# A nanobody interface with a DUF6894 family protein

The target was a DUF6894 family protein from Rhizobiaceae, and the sequence used may represent a single domain of it.

Target sequence: MPGFAFGTKDADGPSPADRMFDFSGLEAAIDEAKKVLAEMALDGIPTKQDQPIWVEIFDAEFNRVAKVALQISIEIGSGRAEHS

Its binding site combined a helical surface, carrying E32, K35, V36, E39, M40, L42 and D43, with strand residues including F6, F21, D22 and F23. Neighbouring loops supplied D12 and R19. The site therefore offered hydrophobic side chains bordered by charged, mostly acidic ones.

The binder was a 125-residue nanobody, numbered here sequentially along the chain rather than by an antibody convention.

Starting design: QVQLQESGGGLVQAGGSLRLSCAASGGTSSIRAIGWFRQAPGKEREFVAASYLRTSLIYYADSVRGRFTISRDNAKNTVYLEMNSLKPEDTAVYYCAARLRFNLDFDDPENYDFWGQGTQVTVSS

Modelled complex:
């Protein structure tokens, strides 16, 4: 079955997509990439809104076919509590 | 702290099979991956195979792909290396190693935090 490679960016920086893993198809590769992203997040969450962590998925011809990302949004001092 | 104990090594004829075990204890919930490495006399330690414990990713060195299989028994905190079609060049001390941080750079021994004592595998011709 077709191979997919994962390029990653975690809190320590990017790593290239240089190893192929076999999956039954793109949907299976995306499901696995979500797990990879969750594992990377356990070691360090994004510290700023514009610095997401991500997994990019490449097919056997090295086309990027998907990207799964996590980003933190921070909002300071803009909320008003409801009191009714 | 994590402790690893390999077992299952021994002497086998070429073409034979062995199953190595890597039993983990102490802080095992923190282990993200188990890797198998081997070292023959006078050679550098080389990557054999790795299993990520919370994804389904498994990777094999080209020299063992199709002959070796990683599996695991989570209830026993044990990872196995099933070695088939053994060759004399597979002769080495086999080590399991555990890593506590996640990345996909699984074949670099510097990324592994804890190591077992090793088990000898000898394949006679």
């Amino acid at each position: 079955m077709p191979g997919f490679a994962f390029g990653t960016k975690d809190a320590d920086g990017p790593s290239p997509a240089d190893r192929m893993f076999d999956f039954s198809g793109l949907e299976a590769a995306i499901d696995e990439a979500k797990k990879v992203l969750a594992e990377m997040a356990l070691d360090g969450i994004p510290t700023k809104q514009d610095q997401p962590i991500w997994v990019e998925i490449f097919d056997a011809e090295f086309n990027r076919v998907a990207k799964v990302a996590l980003q933190i949004s921070i909002e300071i001092g803009s909320g008003r509590a409801e009191h009714s | 702290q994590v402790q690893l104990q390999e077992s299952g090594g021994g002497l086998v004829q070429a073409g034979g099979s062995l199953r190595l075990s890597c039993a983990a204890s102490g802080g095992t919930s923190s282990i993200r991956a188990i890797g198998w490495f081997r070292q023959a006399p006078g050679k550098e330690r080389e990557f054999v195979a790795a299993s990520y414990l919370r994804t389904s990713l498994i990777y094999y060195a080209d020299s063992v792909r199709g002959r070796f299989t990683i599996s695991r028994d989570n209830a026993k905190n044990t990872v196995y290396l099933e070695m088939n079609s053994l060759k004399p060049e597979d002769t080495a001390v086999y080590y399991c190693a555990a890593r506590l941080r996640f990345n996909l750079d699984f074949d670099d021994p510097e990324n592994y935090d804890f190591w077992g004592q090793g088990t000898q595998v000898t394949v006679s011709s």

Its CDR1 and CDR2 met the helical surface, while CDR2 also reached the target's F21 and CDR3 extended from the helical residues to the strands and loops. Each variant was made from the best design so far and compared with it. All structures and binding outcomes were computed predictions, and none was checked by experiment.

## CDR3 and CDR1

The variant combining F102N and F106W ranked far lower than the starting design. The binder's F102 had rested on the target's V36, E39 and M40, with a backbone hydrogen bond to D43, while F106 had lain against target R19 and F21. No reliable complex was obtained. Asparagine plausibly covered the hydrophobic surface poorly, but the two replacements could not be judged separately.

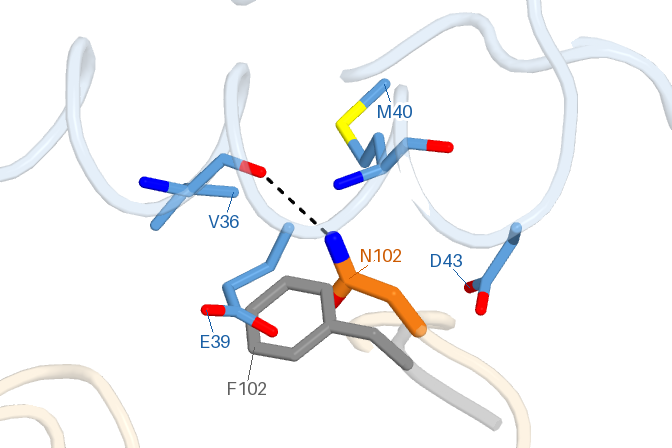
F102N beside target V36, E39, M40 and D43, with the old side chain gray, the new one orange and the target's residues blue. Here and below, any dashes link polar atoms that lie close in one sampled model; the description keeps to bonds found in a majority of the models.

R32N together with F102S was also predicted to bind far worse. The binder's R32 had formed salt bridges with target E39 and D43, hydrogen-bonded to the E39 backbone and leaned on L42. The variant could not be placed with confidence, perhaps because small polar residues supplied neither the arginine's charge nor the ring's nonpolar bulk.

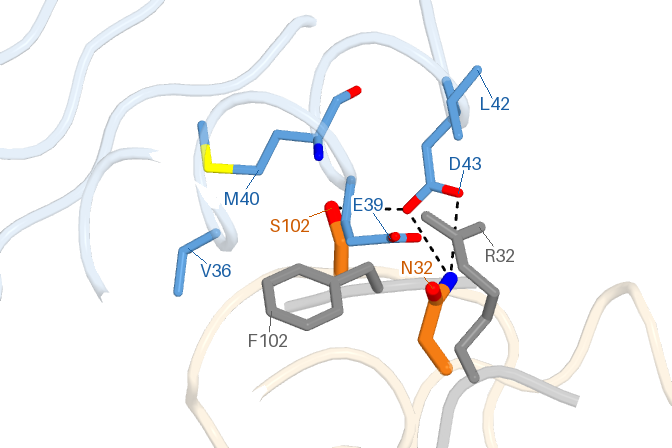
F102S and R32N with target V36, E39, M40, L42 and D43.

R99M ranked higher and was carried forward. Neither arginine nor methionine at this CDR3 position touched the target consistently. Elsewhere, the binder's L57 gained contact with target F6, and its D105 lost a salt bridge to target R19. An indirect effect on loop shape was possible, but the contacts did not explain the gain.

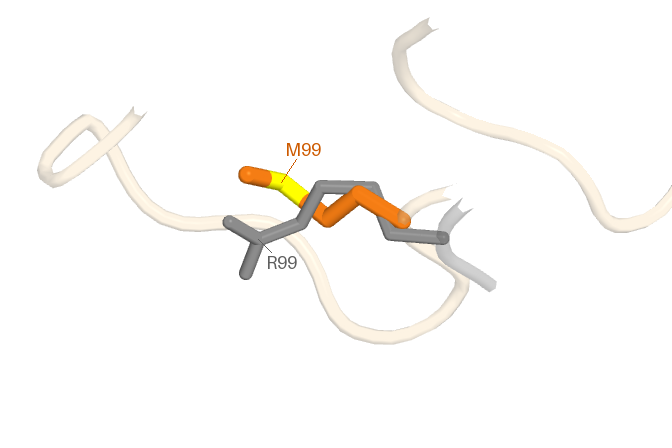
R99M, with no target residue near enough to be drawn.

## CDR2 and the helical surface

S56N left the ranking essentially unchanged and was not retained. The asparagine kept the backbone hydrogen bond to target E32, added a side-chain hydrogen bond and settled against the same glutamate. The binder's L57 also reached target F23, yet these additional contacts brought no predicted advantage.

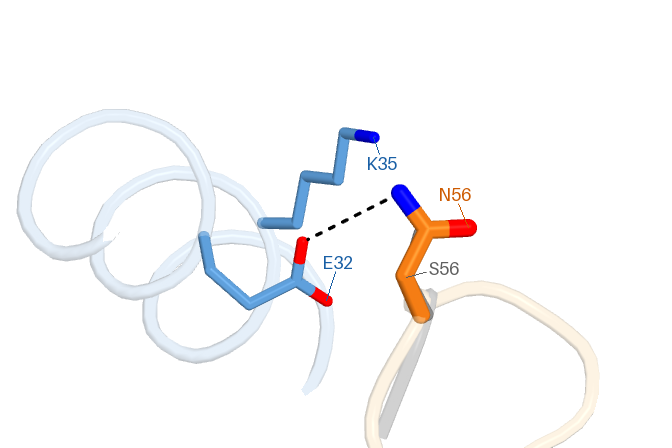
S56N next to target E32 and K35.

The pair T55V and L57I was predicted to bind more tightly and entered the best design so far. Valine gave up the threonine's hydrogen bond to target E32 but stayed against K35 and V36. Isoleucine kept only target F21, losing the leucine's contacts with F6 and E32, and the binder's Y59 moved off target R19. Branched nonpolar side chains may have fitted this surface more comfortably, although the thinner contacts did not show why, or which replacement helped.

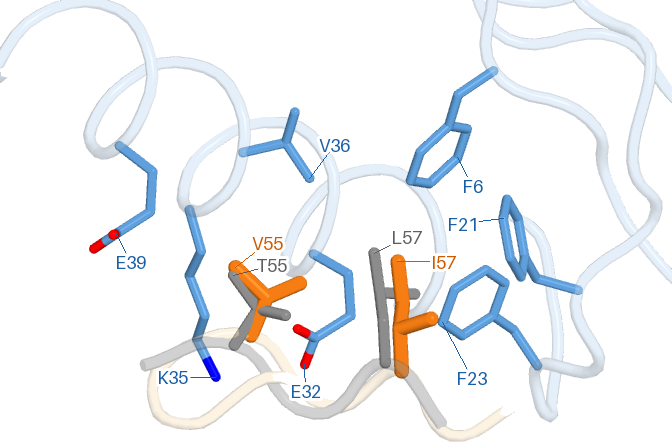
L57I and T55V among target F6, F21, F23, E32, K35, V36 and E39.

R54Y was inferior by the score. The tyrosine still lay against target E39 but could not reproduce the arginine's salt bridge to it. Since this was the only replacement, the result suggested that positive charge mattered here beyond simple surface contact.

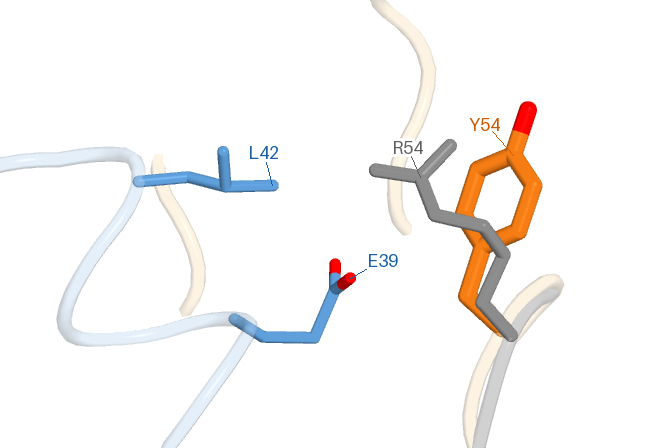
R54Y near target E39 and L42.

## The strand face and the adjoining hydrophobic patch

F106W on its own ranked far worse. Tryptophan contacted target R19 and F21 just as phenylalanine had, but the binder's Y59 lost its contact with F21. The larger ring may have crowded a neighbour that shared this surface. The same replacement could therefore have contributed to the earlier result with F102N.

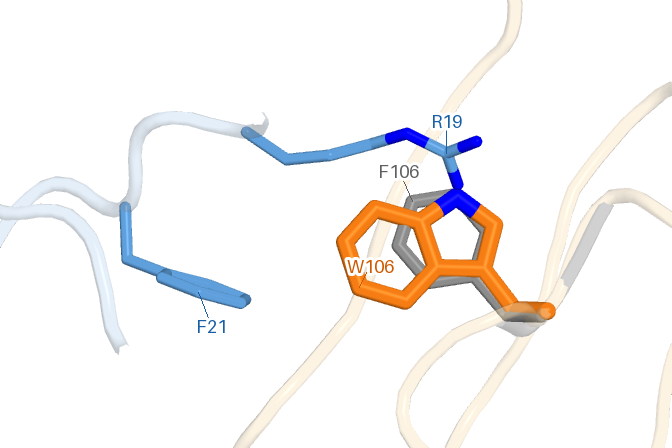
F106W against target R19 and F21.

With I57P, predicted binding was much weaker. Proline touched target E32 instead of F21, while in CDR3, L104 gained contact with target V36 and R101 no longer rested on target D43. Proline restricts the backbone and lacks an amide hydrogen, so it probably altered CDR2 as well as withdrawing a hydrophobic partner from F21.

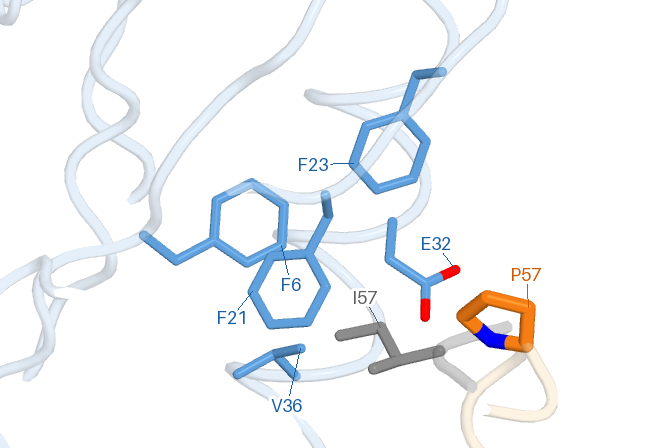
I57P with target F6, F21, F23, E32 and V36.

Combining S56N with F102Y gave a far lower rank. The binder's S56 had hydrogen-bonded to target E32, and F102 had covered V36, E39 and M40, but the variant had no dependable binding arrangement. Because S56N had been neutral in an earlier background, the tyrosine was the likelier cause, its hydroxyl perhaps finding no room or polar partner.

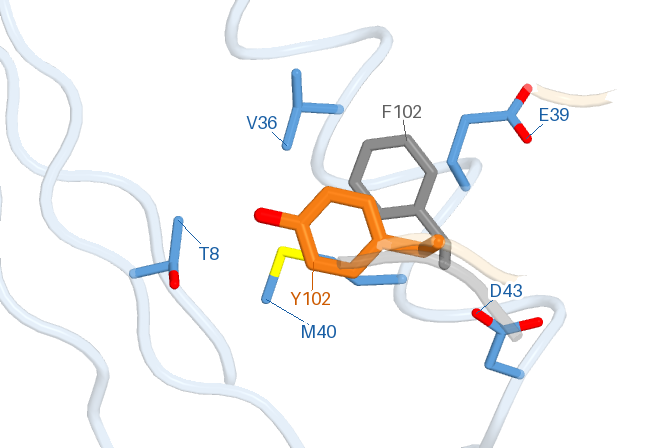
F102Y among target T8, V36, E39, M40 and D43.

Y59G with F102L was far inferior by the score. Glycine abandoned the tyrosine's contact with target F21. Leucine retained target V36, E39 and the backbone bond to D43, but did not reach M40. The binder's L104 gained contacts with target F21 and V36, and its S56 lost a hydrogen bond to E32. Both replacements removed aromatic surface, and either could have been costly.

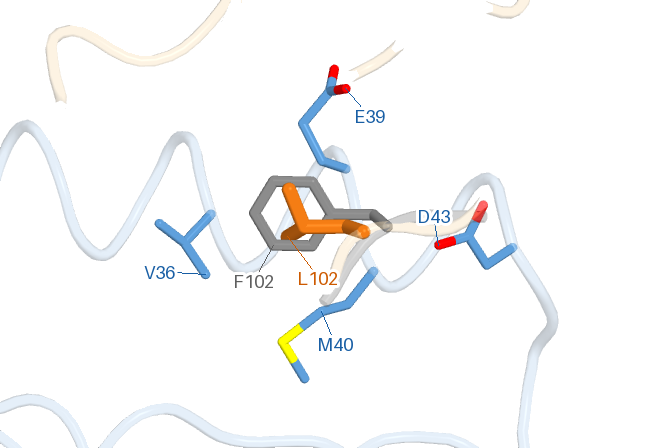
F102L beside target V36, E39, M40 and D43.

## The charged rim and neighbouring CDR2 positions

A variant carrying R32K, I57Y, R101N and D107Y was predicted to bind far more weakly. The replaced arginines had paired with target E39 and D43 (binder R32) and with D12 (binder R101), while D107 had paired with target R19 and I57 had touched F21. No trustworthy complex emerged. Lysine preserved the charge at position 32, but neutralising positions 101 and 107 while enlarging 57 may have been too disruptive.

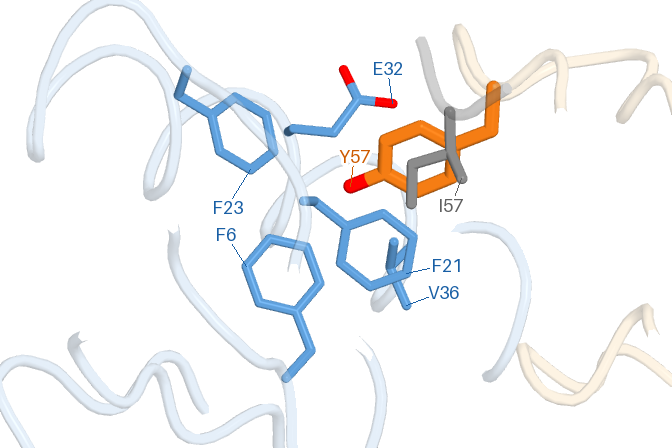
I57Y with target F6, F21, F23, E32 and V36.

R54W and R101Q together ranked far lower. Tryptophan spread over target K35, A38 and E39 without the salt bridge, while glutamine lost the pairing with target D12 and only grazed D43. The binder's R32 also lost its hydrogen bond to the E39 backbone. As with R54Y, aromatic contact apparently could not substitute for complementary charge, though here the cost may have been shared.

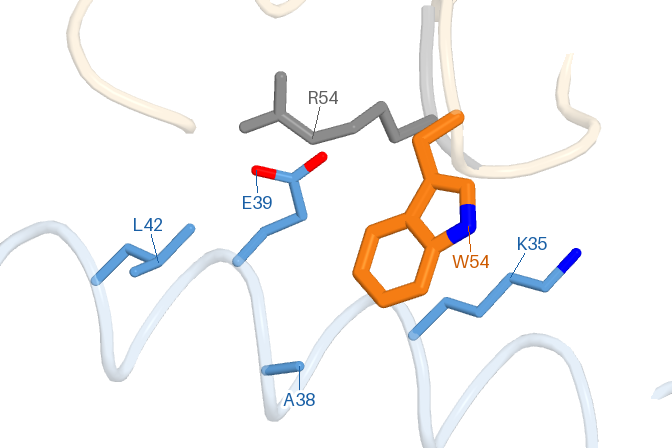
R54W alongside target K35, A38, E39 and L42.

The single replacement I57K was predicted to bind much worse. Isoleucine had sat on target F21, whereas the lysine variant could not be positioned reliably. Although target D22 and E32 were nearby, the immediate surroundings were largely hydrophobic, and burying a charge there was probably unfavourable.

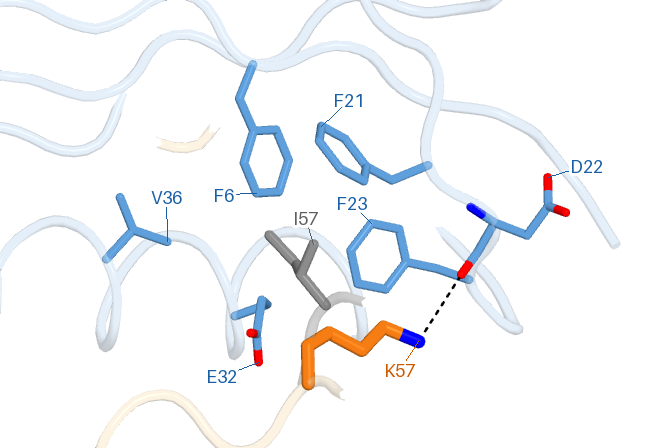
I57K among target F6, F21, D22, F23, E32 and V36.

The combination of V55E, R101P, F102R and D107Q ranked far worse and yielded no credible complex. It put an acid where valine had touched target K35 and V36, close to the acidic E32 and E39, and a charge where F102 had covered V36 and M40. It also removed the binder's partners for target D12 and R19. Any of these changes could have contributed.

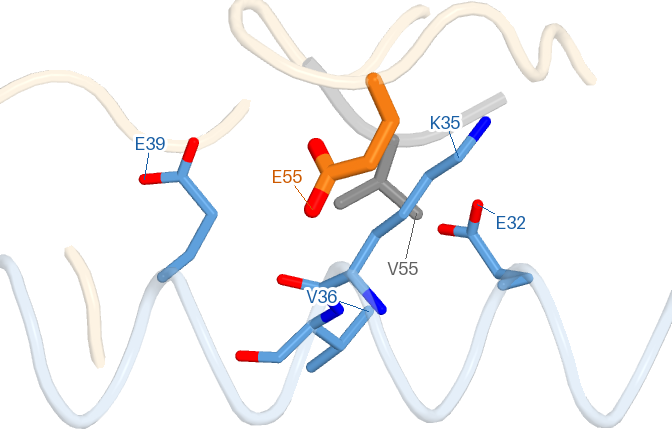
V55E near target E32, K35, V36 and E39.

## The CDR3 loop and its surroundings

D105F with F106L ranked lower. Phenylalanine at 105 removed a negative charge from beside target D18 and lay against S15 and R19, while leucine at 106 lost steady contact with R19 and F21. The binder's I57, Y59 and L104 gained contacts with target F23, R19 and V36, respectively, and S56 lost a hydrogen bond to E32. Any relief of charge repulsion was apparently outweighed.

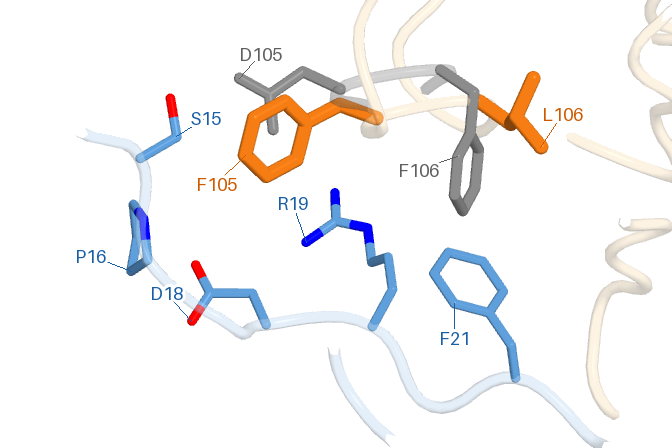
D105F and F106L with target S15, P16, D18, R19 and F21.

Predicted binding fell sharply with R32N and R101Y. Asparagine only brushed target E39, and tyrosine only brushed D43. The salt bridges these positions had made to target D12, E39 and D43 all disappeared, and the binder's S56 settling against E32 did not compensate. The acidic rim seemed to need long, positively charged partners.

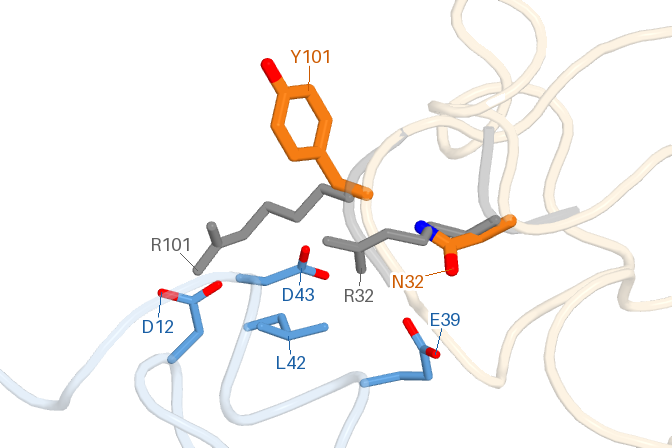
R32N and R101Y facing target D12, E39, L42 and D43.

F102L paired with F106Y was far inferior by the score. Leucine again missed target M40, while tyrosine preserved the contacts with R19 and F21. The binder's R101 gained a hydrogen bond to the D43 backbone and L104 gained target F21 and V36, but S56 lost a hydrogen bond to E32. Both F102L variants had uncovered M40, which suggested a shared cause without excluding a penalty from the tyrosine.

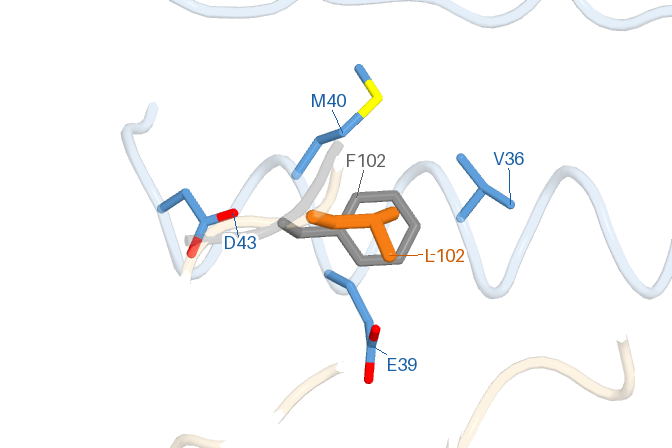
F102L with target V36, E39, M40 and D43.

The variant with Y52F, I58T, D105A and F106L was predicted to bind better and became the best design so far. Position 52 remained without steady target contact, and T58 only skimmed target F21. A105 and L106 lightly touched target R19, with the negative charge near D18 now gone. In CDR2, V55 and S56 settled against target E32 and I57 reached F23, although S56 and R32 each lost a hydrogen bond. Reduced repulsion and closer CDR2 packing were plausible explanations, but no replacement was isolated. Since F106L had also appeared in the lower-ranked D105F variant, its value remained uncertain.

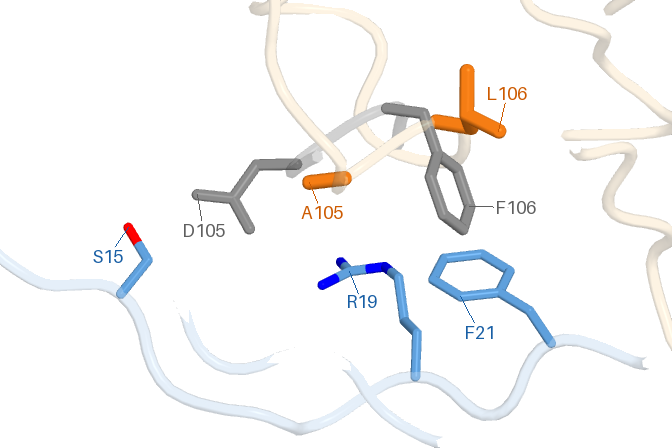
F106L and D105A near target S15, R19 and F21.

R101I with F102I ranked worse. I101 still rested on target D43 but lost the salt bridge to D12, whereas I102 kept all of the phenylalanine's partners, including M40. The binder's framework residue R65 lost a salt bridge to target D22, and L104 left F21. The missing charge pairs offered a likely explanation, though a poorer fit at 102 could not be excluded.

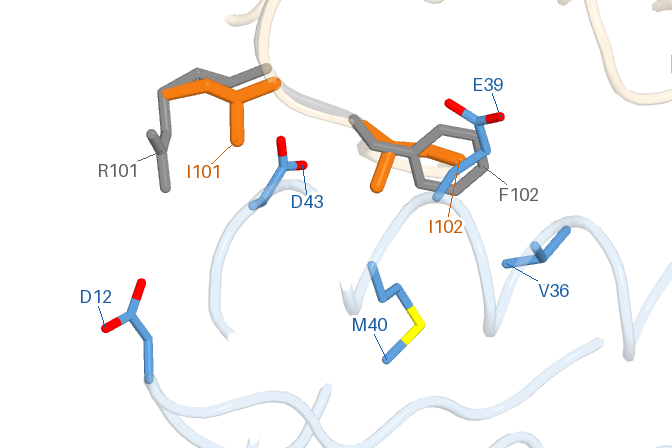
F102I and R101I among target D12, V36, E39, M40 and D43.

## The interface as a whole

The best design overall carried Y52F, T55V, L57I, I58T, R99M, D105A and F106L. It ranked far higher than the starting design, and its interface was predicted with confidence.

Final design: QVQLQESGGGLVQAGGSLRLSCAASGGTSSIRAIGWFRQAPGKEREFVAASFLRVSITYYADSVRGRFTISRDNAKNTVYLEMNSLKPEDTAVYYCAAMLRFNLALDDPENYDFWGQGTQVTVSS

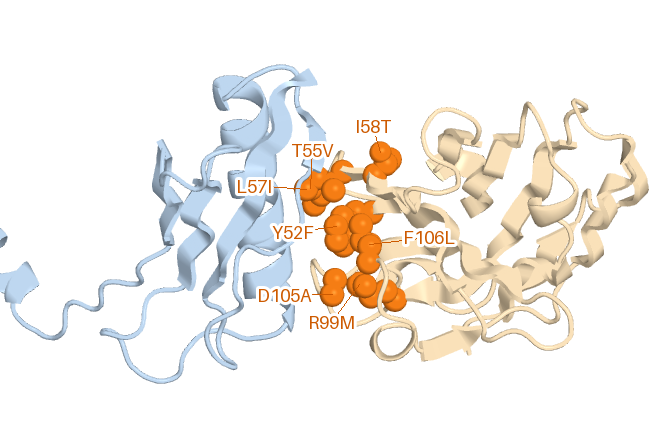
The whole final complex, with the target pale blue, the binder pale orange and the side chains that differ from the start as orange spheres.

The predictions favoured a hydrophobic centre bordered by complementary charges. The binder's F102 covered target V36 and M40, and every variant replacing it ranked lower, although always alongside other replacements. Nonpolar V55 sat on target K35 and V36, while I57, Y59 and L104 shared the strand face formed by F6, F21 and F23. The backbone of S56 held target E32.

Around this centre, the predictions favoured arginines at binder positions 32, 54 and 101, facing target E39, D43 and D12. Binder R65 paired with target D22, and D107 with R19. Methionine was preferred to arginine at 99, and a small neutral residue at 105 with leucine at 106 was compatible with the highest rank. The clearest choices to avoid were lysine or proline at 57, tryptophan at 106 and tyrosine at 54. Combined replacements also argued against putting polar residues at 102 or removing the arginines that faced the acidic rim.